The binder covered a patch of strands and adjoining loops on a SmpA/OmlA domain-containing lipoprotein from Gammaproteobacteria, a surface that mixes aromatic and aliphatic side chains with charged ones. The binder was a 122-residue nanobody, numbered here sequentially rather than by an antibody scheme. All structures and binding outcomes were predicted from a modeled interface, not measured.

Target sequence: MRLEQRITDLENRVTALERLLEETNAKDRWKDPILWRRIKREMSSDDIQKLLGKPARIEQQIFTSWYYHPSSKLHSYVWFDEGKVLGWEVPD

Starting nanobody: QVQLVESGGGLVQAGASLRLSCAASGSEFNSDNSLTGWYRQAPGKQRELVAAIIRAKNKTNYADSVKGRFTISRDRAKNMVYLQMNSLKPEDTAVYYCNFVLFLDGTTQWSWGQGTQVTVSS

Here is the predicted structure of the unmutated complex.
């Protein structure tokens, strides 16, 4: 059944590539300024993750800050109070 | 643009109380989409948020290190923000800054006072 094993291997490779592509596209969503225009106060953090993808860094103090830029804290962030959007700063 | 001026700092002994005041000016200070807070910065350390009021929710928030000892409040009629600091400890020694954050679509605007020194001796 070497043909079945080759088919299964190809299916696994396609699935892995599709997942990598989805992860790559999610990592780049925050760079699209049009998506940031859809943000509204009181959106959930789940809504933001679906919209912009996962942040690069999360700081959790009195408020929770999601930073999308790898090094800057001056833009590309969303600020939450108890998991609800309080404010945000679009990318440069 | 909101202007902020702090007052009420000083030198006190451990266990004492102080009340910091912040006088605000500017029509934006009354915006519902805003936050008023107090930050502090000790020598050689980064500025840290101590207490905040989220205006739309009339909700107060505190850093763990000050819970139960500090109280933030606001006098709407006088455009004043206060920080009542009780049971002061030497580690509370810092410059305290009044802060105002205006939440706009796609950006936030930050305003800071010049700071007031609080020194707590053992």
């Amino acid at each position: 059944m070497r043909l079945e094993q080759r088919i299964t291997d190809l299916e696994n490779r396609v699935t892995a590539l599709e997942r990598l592509l989805e992860e790559t596209n999610a990592k780049d969503r925050w760079k699209d300024p049009i998506l940031w225009r859809r943000i509204k106060r009181e959106m959930s953090s789940d809504d933001i993750q679906k919209l912009l993808g996962k942040p690069a860094r999360i700081e959790q103090q009195i408020f929770t800050s999601w930073y999308y830029h790898p090094s800057s804290k001056l833009h590309s962030y969303v600020w939450f109070d108890e998991g609800k959007v309080l404010g945000w700063e679009v990318p440069d | 643009q909101v202007q902020l001026v702090e007052s009420g700092g000083g030198l006190v002994q451990a266990g004492a109380s102080l009340r910091l005041s912040c006088a605000a000016s500017g029509s934006e200070f009354n915006s519902d989409n805003s936050l008023t807070g107090w930050y502090r910065q000790a020598p050689g350390k980064q500025r840290e948020l101590v207490a905040a009021i989220i205006r739309a929710k009339n909700k107060t928030n505190y850093a763990d290190s000050v819970k139960g000892r500090f109280t933030i409040s606001r006098d709407r009629a006088k455009n004043m923000v206060y920080l009542q600091m009780n049971s002061l400890k030497p580690e509370d020694t810092a410059v305290y800054y009044c802060n105002f954050v205006l939440f706009l679509d796609g950006t936030t605007q930050w305003s800071w006072g010049q700071g007031t020194q609080v020194t707590v001796s053992s």

At the start, the nanobody's CDR2 lay against the target's Phe63 and nearby acidic residues, while CDR3 ran along target residues Gly87 to Val90. Each step applied one or more swaps to the best design so far.

## Step 1: K57R, G106K, T107V

In CDR2, Lys57 formed salt bridges with the target's Glu42 and Asp81. In CDR3, Gly106 and Thr107 made backbone hydrogen bonds to target Val90 and Trp88, respectively, and Thr107 also bonded to Glu89. The predicted effect of these swaps on binding was unfavorable. No reliable pose emerged. Arginine retains the charge, so suspicion fell more on the added bulk at 106 or the lost hydroxyl at 107.

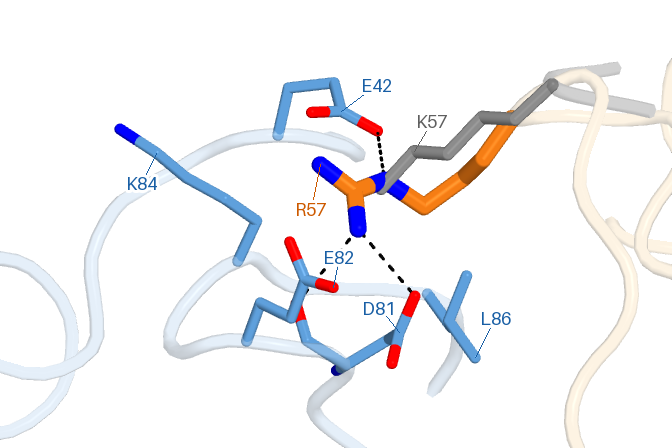
K57R near target Glu42, Asp81 and Glu82, with the old side chain gray, the new one orange and target residues blue. The close-ups each come from a single predicted structure, whose polar contacts are dashed; the text goes by what most predictions agree on, which may be fewer bonds.

## Step 2: N61Y, L104V, D105N

Asn61 in CDR2 rested on the target's Ile62 and Phe63. In CDR3, Leu104 grazed target Arg41 and Asp105 formed a salt bridge with it. Predicted affinity was compromised. The variant could not be placed with confidence, leaving crowding by tyrosine and the loss of charge as untested explanations.

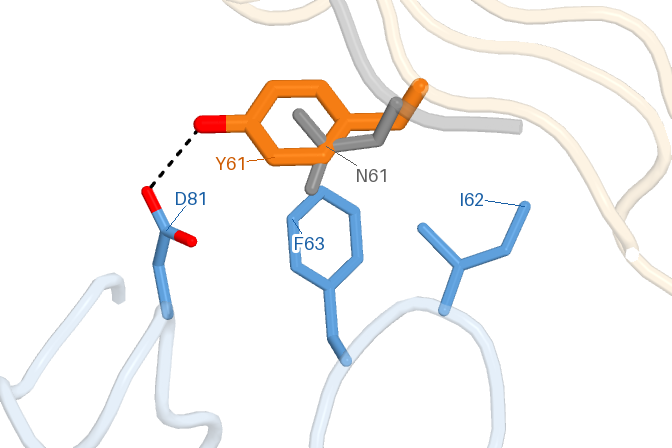
N61Y with target Ile62, Phe63 and Asp81.

## Step 3: N61D, L104Y, D105N

The same binder positions, facing target Ile62, Phe63 and Arg41, were changed again. Carrying these swaps, the binder was predicted to be severely impaired. Its pose was uncertain. Aspartate at 61 may have been repelled by the target's nearby Asp81, although its effect was not isolated.

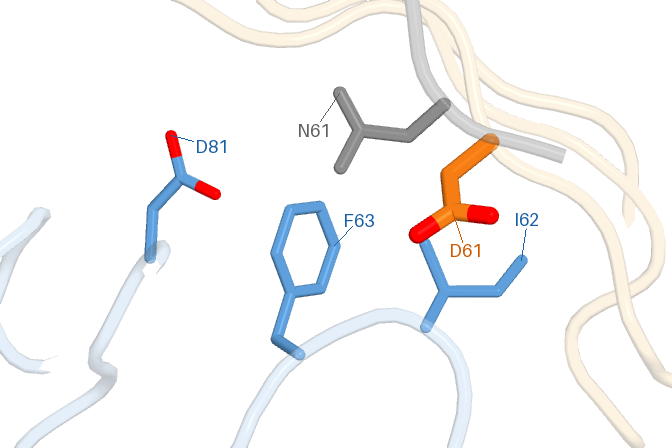
N61D with target Ile62, Phe63 and Asp81.

## Step 4: N33Y, I54G, L104I

Asn33 in CDR1 lay against the target's Arg41, which Leu104 only brushed. Ile54 in CDR2 packed against target Phe63, Asp81 and Leu86. The combination was strongly unfavorable for predicted binding and gave no dependable pose. Glycine removes the whole side chain at 54, plausibly leaving a gap over a largely hydrophobic patch.

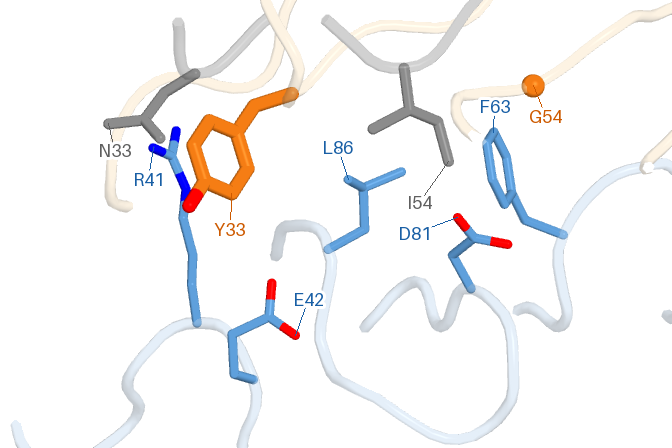
N33Y and I54G with target Arg41, Phe63, Asp81 and Leu86.

## Step 5: L104V, D105A, T107L

These CDR3 swaps replaced Leu104 and Asp105, both facing target Arg41, and Thr107, which hydrogen-bonded to target Trp88 and Glu89. Computed affinity fell. Val104 made no consistent contact, Ala105 just reached Trp88, and Leu107 only skimmed Trp88 and Glu89. The binder's Asn33 gained a hydrogen bond to Arg41, but this apparently did not offset the polar contacts lost from CDR3.

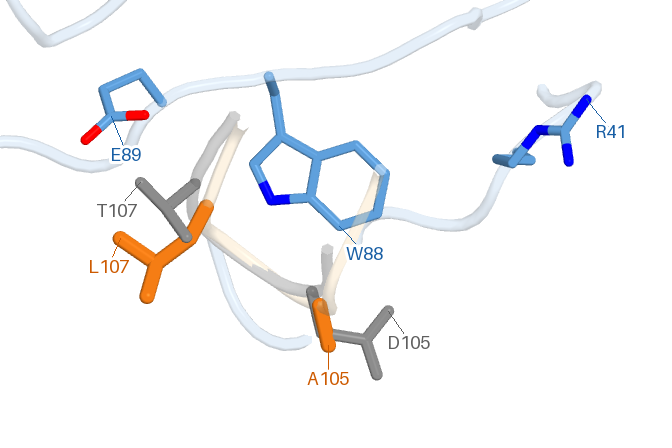
T107L and D105A with target Arg41, Trp88 and Glu89.

## Step 6: N61G, L104I, G106T

Asn61 covered the target's Ile62 and Phe63, Leu104 grazed its Arg41, and Gly106 bonded to its Val90 backbone. With these swaps, the binder was expected to bind less well. No trustworthy pose was found. Glycine allows backbone angles that threonine resists, so the CDR3 loop may have been strained, while position 61 lost its side chain.

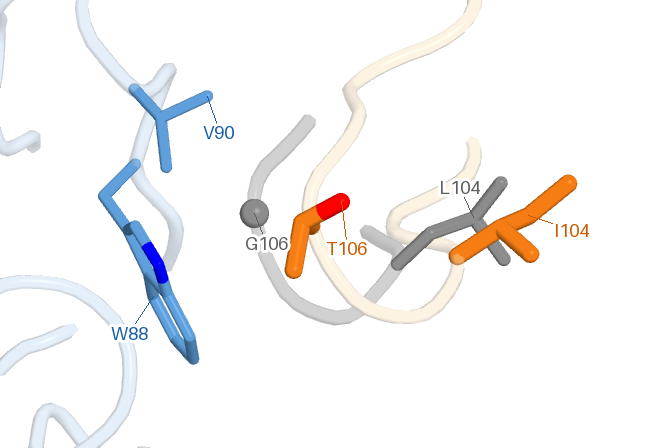
G106T and L104I laid onto the earlier design's pose, with target Trp88 and Val90.

## Step 7: K59L

Lys59 in CDR2 formed salt bridges with the target's Asp81 and Glu82. The swap was predicted to be unfavorable. Although the pose was unresolved, the loss could be assigned to this position. Leucine cannot pair with carboxylates, which suggests that this acidic spot favors a positive partner.

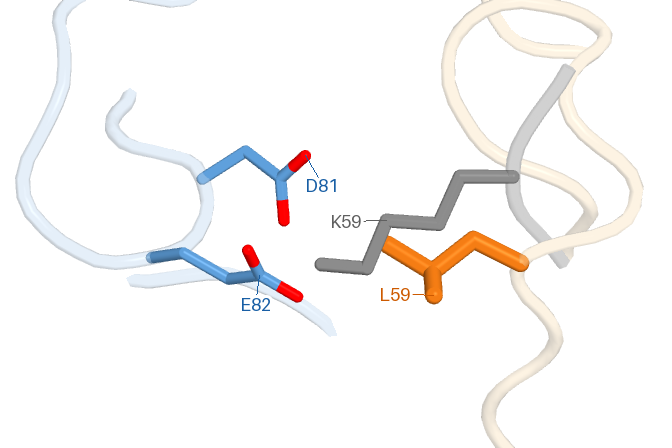
K59L with target Asp81 and Glu82.

## Step 8: T108I

Thr108 in CDR3 hydrogen-bonded to the target's Tyr77 and made a backbone hydrogen bond with Glu89. Predicted affinity improved greatly, and T108I was carried forward. Ile108 kept the backbone bond and packed against target Tyr77, Trp79, Gly87 and Trp88. Isoleucine is β-branched like threonine but larger and nonpolar, so it probably preserved the local backbone while filling an aromatic site. That packing appeared to outweigh the lost bond to Tyr77.

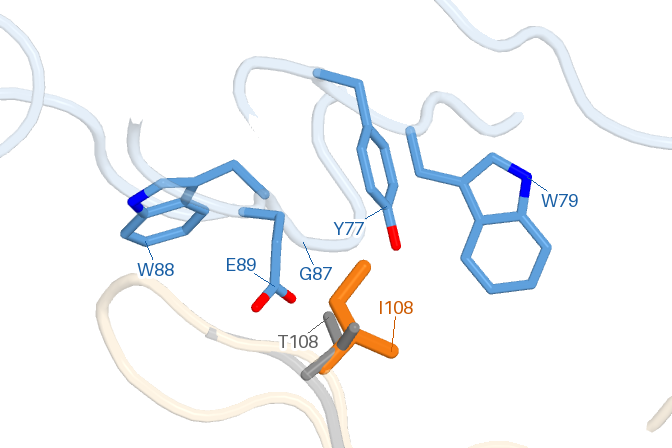
T108I with target Tyr77, Trp79, Gly87, Trp88 and Glu89.

## Step 9: N61H, F103P, T107F

In the best design so far, Asn61 touched target Ile62 and Phe63 and also hydrogen-bonded to Asp81. Phe103 in CDR3 covered target Trp79, Leu86 and Gly87, and Thr107 bonded to Trp88 and Glu89. Carrying these swaps, the binder was greatly impaired in predicted binding.

His61 retained only Ile62, and Phe107 only the backbone bond to Trp88. Pro103 kept Leu86 and gained a backbone hydrogen bond to target Arg41, but lost Trp79 and Gly87. Elsewhere, the binder's Val101 gained contact with Trp79, while its Leu49 and Ala52 left Phe63 and its Ile54 left Leu86. The hydrophobic interface seemed to have loosened broadly.

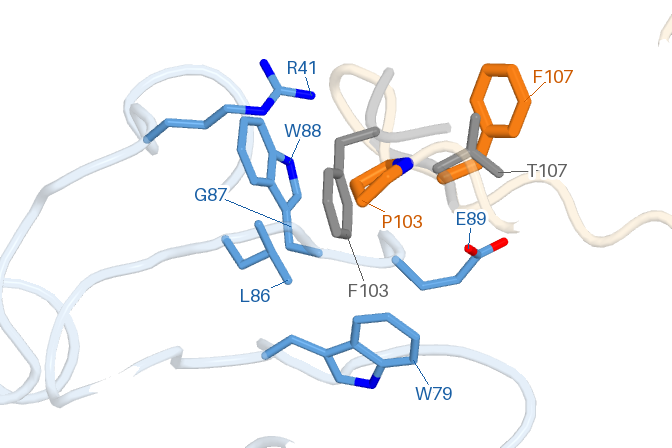
F103P and T107F with target Arg41, Trp79, Leu86, Trp88 and Glu89.

## Step 10: L35K

Leu35 in CDR1 sat against the target's Phe63 and Trp79. The modeled effect on binding was strongly unfavorable. There was no credible pose, but a likely cause was the cost of burying a charge where leucine had met aromatic rings.

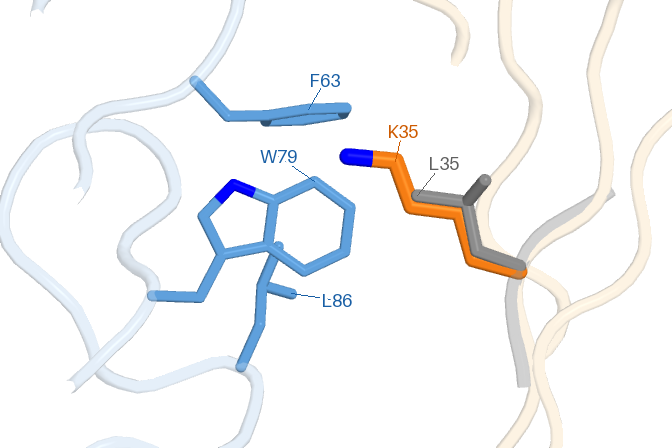
L35K laid onto the earlier design's pose, with target Phe63, Trp79 and Leu86.

## Step 11: L104P, G106I, T107V

Leu104 lightly touched target Arg41, while Gly106 and Thr107 hydrogen-bonded to the target's Trp88–Val90 stretch. Predicted affinity was severely compromised, and the binder's placement was uncertain. Proline and β-branched residues restrict the backbone, so together they may have disrupted the pairing of CDR3 with the target.

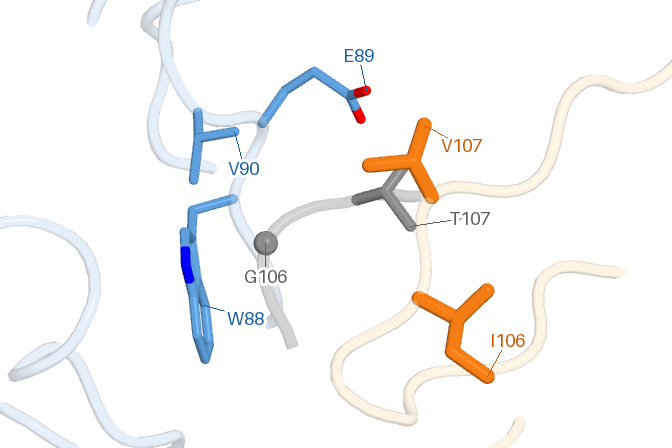
G106I and T107V laid onto the earlier design's pose, with target Trp88, Glu89 and Val90.

## Step 12: I54M, K59L, F103I

Ile54 and Phe103 both packed against target Leu86 and its neighbors, and Lys59 paired with target Asp81 and Glu82. With these swaps, the binder was expected to bind far more weakly. No firm pose was obtained. K59L had already been unfavorable alone, and reshaping the hydrophobic side chains may have added to the cost.

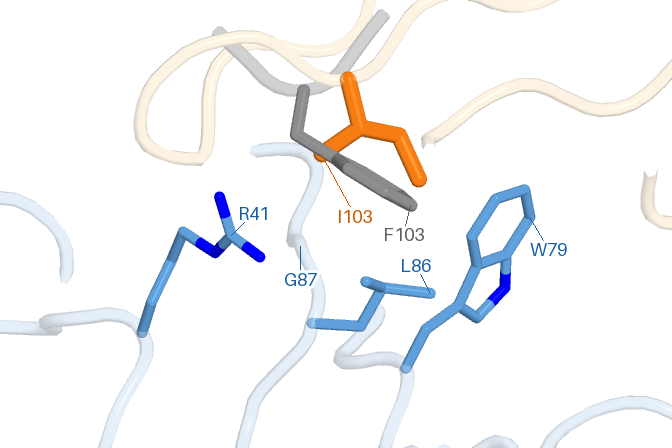
F103I with target Arg41, Trp79, Leu86 and Gly87.

## Step 13: D105E

Asp105 formed a salt bridge with the target's Arg41. The swap had essentially no effect on predicted binding and was not retained at this step. The longer Glu105 lay against target Trp88 instead. Either the salt bridge contributed little or the new packing compensated for it.

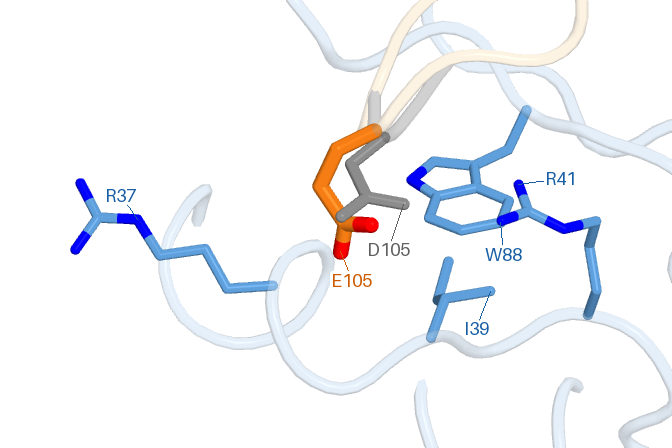
D105E with target Arg37, Ile39, Arg41 and Trp88.

## Step 14: L104R

Leu104 made only marginal contact with the target's Arg41. Computed affinity was reduced. Arg104 grazed target Arg41 and Trp88, and the binder's Asp105 gained contact with Trp88. These small shifts did not explain the loss, although repulsion between the arginines was possible.

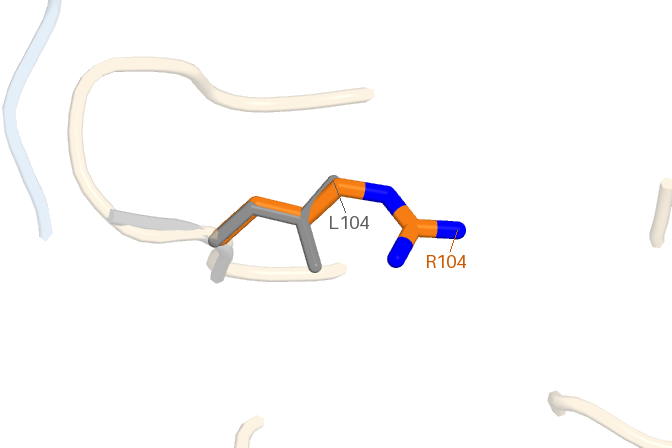
L104R, with no target residue close enough to be drawn.

## Step 15: N58G, D105E, W110H

Asn58 in CDR2 had no consistent target contact. Asp105 paired with target Arg41, and Trp110 in CDR3 packed against target Trp79. Carrying these swaps, the binder improved in predicted binding, and all were carried forward. Gly58 remained out of contact, Glu105 lay against target Trp88, and His110 only brushed Trp79. Because D105E alone had been neutral, the gain probably involved N58G, W110H or the combination. The contacts did not account for it.

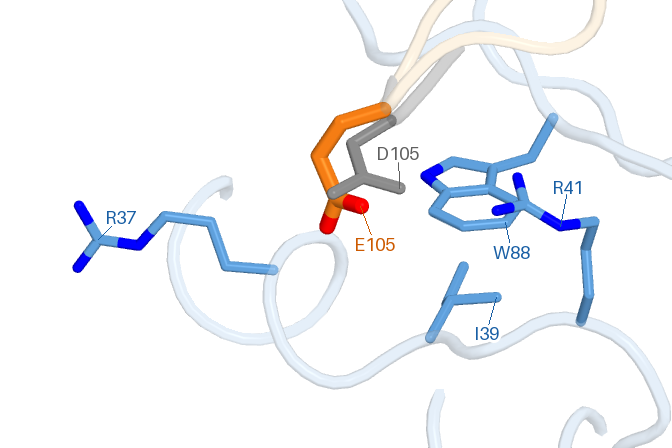
D105E with target Arg37, Ile39, Arg41 and Trp88.

## Step 16: I54F, N61I, F103K

Ile54 and Asn61 both touched the target's Phe63, and Phe103 covered its Trp79, Leu86 and Gly87. The swaps were predicted to be strongly unfavorable, and no convincing pose resulted. A charge at 103 seemed poorly suited to that nonpolar surface, though altered shapes at 54 and 61 could also have mattered.

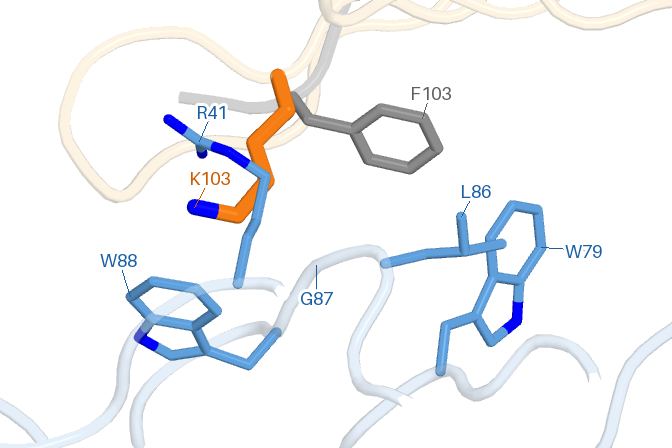
F103K laid onto the earlier design's pose, with target Trp79, Leu86, Gly87 and Trp88.

## Step 17: N33F, G106P, I108V

Asn33 lay against target Arg41, Gly106 bonded to the target's Val90 backbone, and Ile108 occupied the site by target Tyr77 and Trp79. Predicted affinity dropped sharply, and the pose was undetermined. Proline is rigid and lacks an amide hydrogen, which may have disturbed backbone pairing, while valine would fill less of the aromatic site.

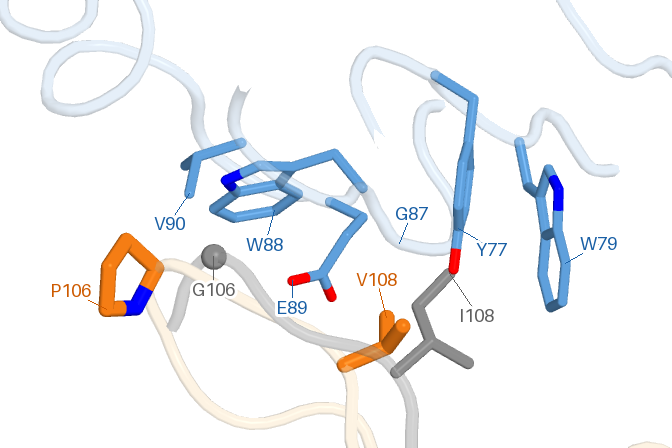
I108V and G106P with target Tyr77, Trp79, Trp88, Glu89 and Val90.

## Step 18: N33F, L104A, I108K

Asn33 touched target Arg41, Leu104 no longer had a consistent contact, and Ile108 packed against target Tyr77, Trp79, Gly87 and Trp88. With these swaps, the binder was expected to be severely impaired. It could not be positioned reliably. Lysine in the aromatic site was a plausible cause, but N33F, shared with step 17, could not be excluded.

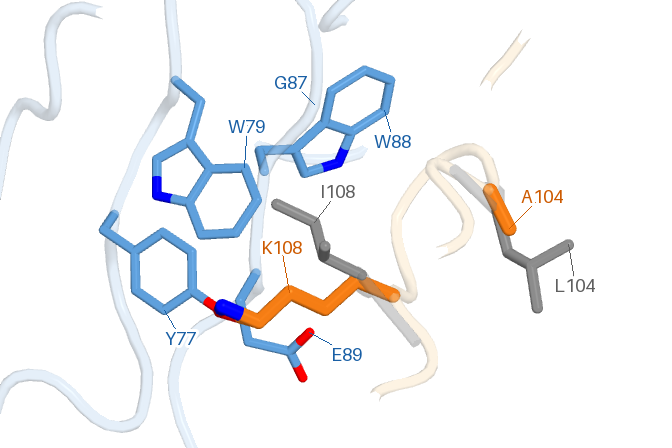
I108K and L104A with target Tyr77, Trp79, Gly87, Trp88 and Glu89.

## The resulting design

The best design overall came from step 15 and carried N58G, D105E, T108I and W110H. Its interface was modeled with confidence, and its predicted binding was far better than that of the starting nanobody.

Final nanobody: QVQLVESGGGLVQAGASLRLSCAASGSEFNSDNSLTGWYRQAPGKQRELVAAIIRAKGKTNYADSVKGRFTISRDRAKNMVYLQMNSLKPEDTAVYYCNFVLFLEGTIQHSWGQGTQVTVSS

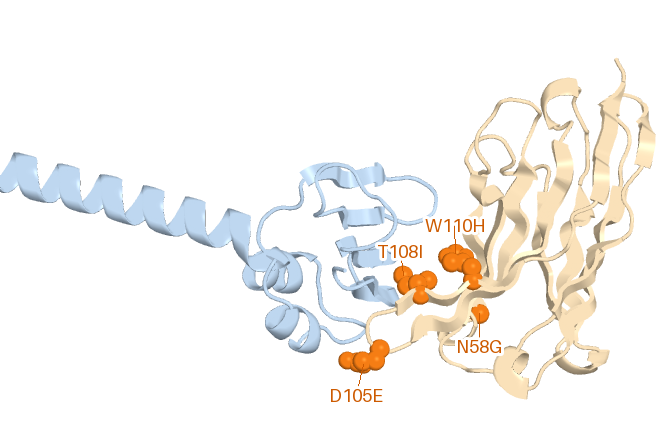
The final complex, with the target pale blue, the binder pale orange and side chains that differ from the start as orange spheres.

## What the target favors

The predictions favored nonpolar coverage of the target's Phe63, Tyr77, Trp79 and Leu86. Single swaps gave the clearest evidence: binder position 108 preferred isoleucine to threonine, and position 35 preferred leucine to lysine. The binder's Ile54 and Phe103 completed this coverage, with Leu49, Ala52 and Asn61 around target Phe63, though none was tested alone.

Beside that patch, the predictions favored lysine at binder position 59, opposite target Asp81 and Glu82, while the binder's Lys57 remained paired with Glu42. Gly106 and Thr107 held CDR3 against the target's Trp88–Val90 stretch, and every combination that replaced either had weaker predicted binding. Position 105 accepted aspartate or glutamate, and the final design did without a salt bridge to Arg41 or a large aromatic at 110.

The changes to avoid, on these predictions, were charges on the aromatic patch, loss of the positive charge at 59 and arginine at 104. Less certainly, the same applied to bulky or rigid residues at 106 and nonpolar ones at 107.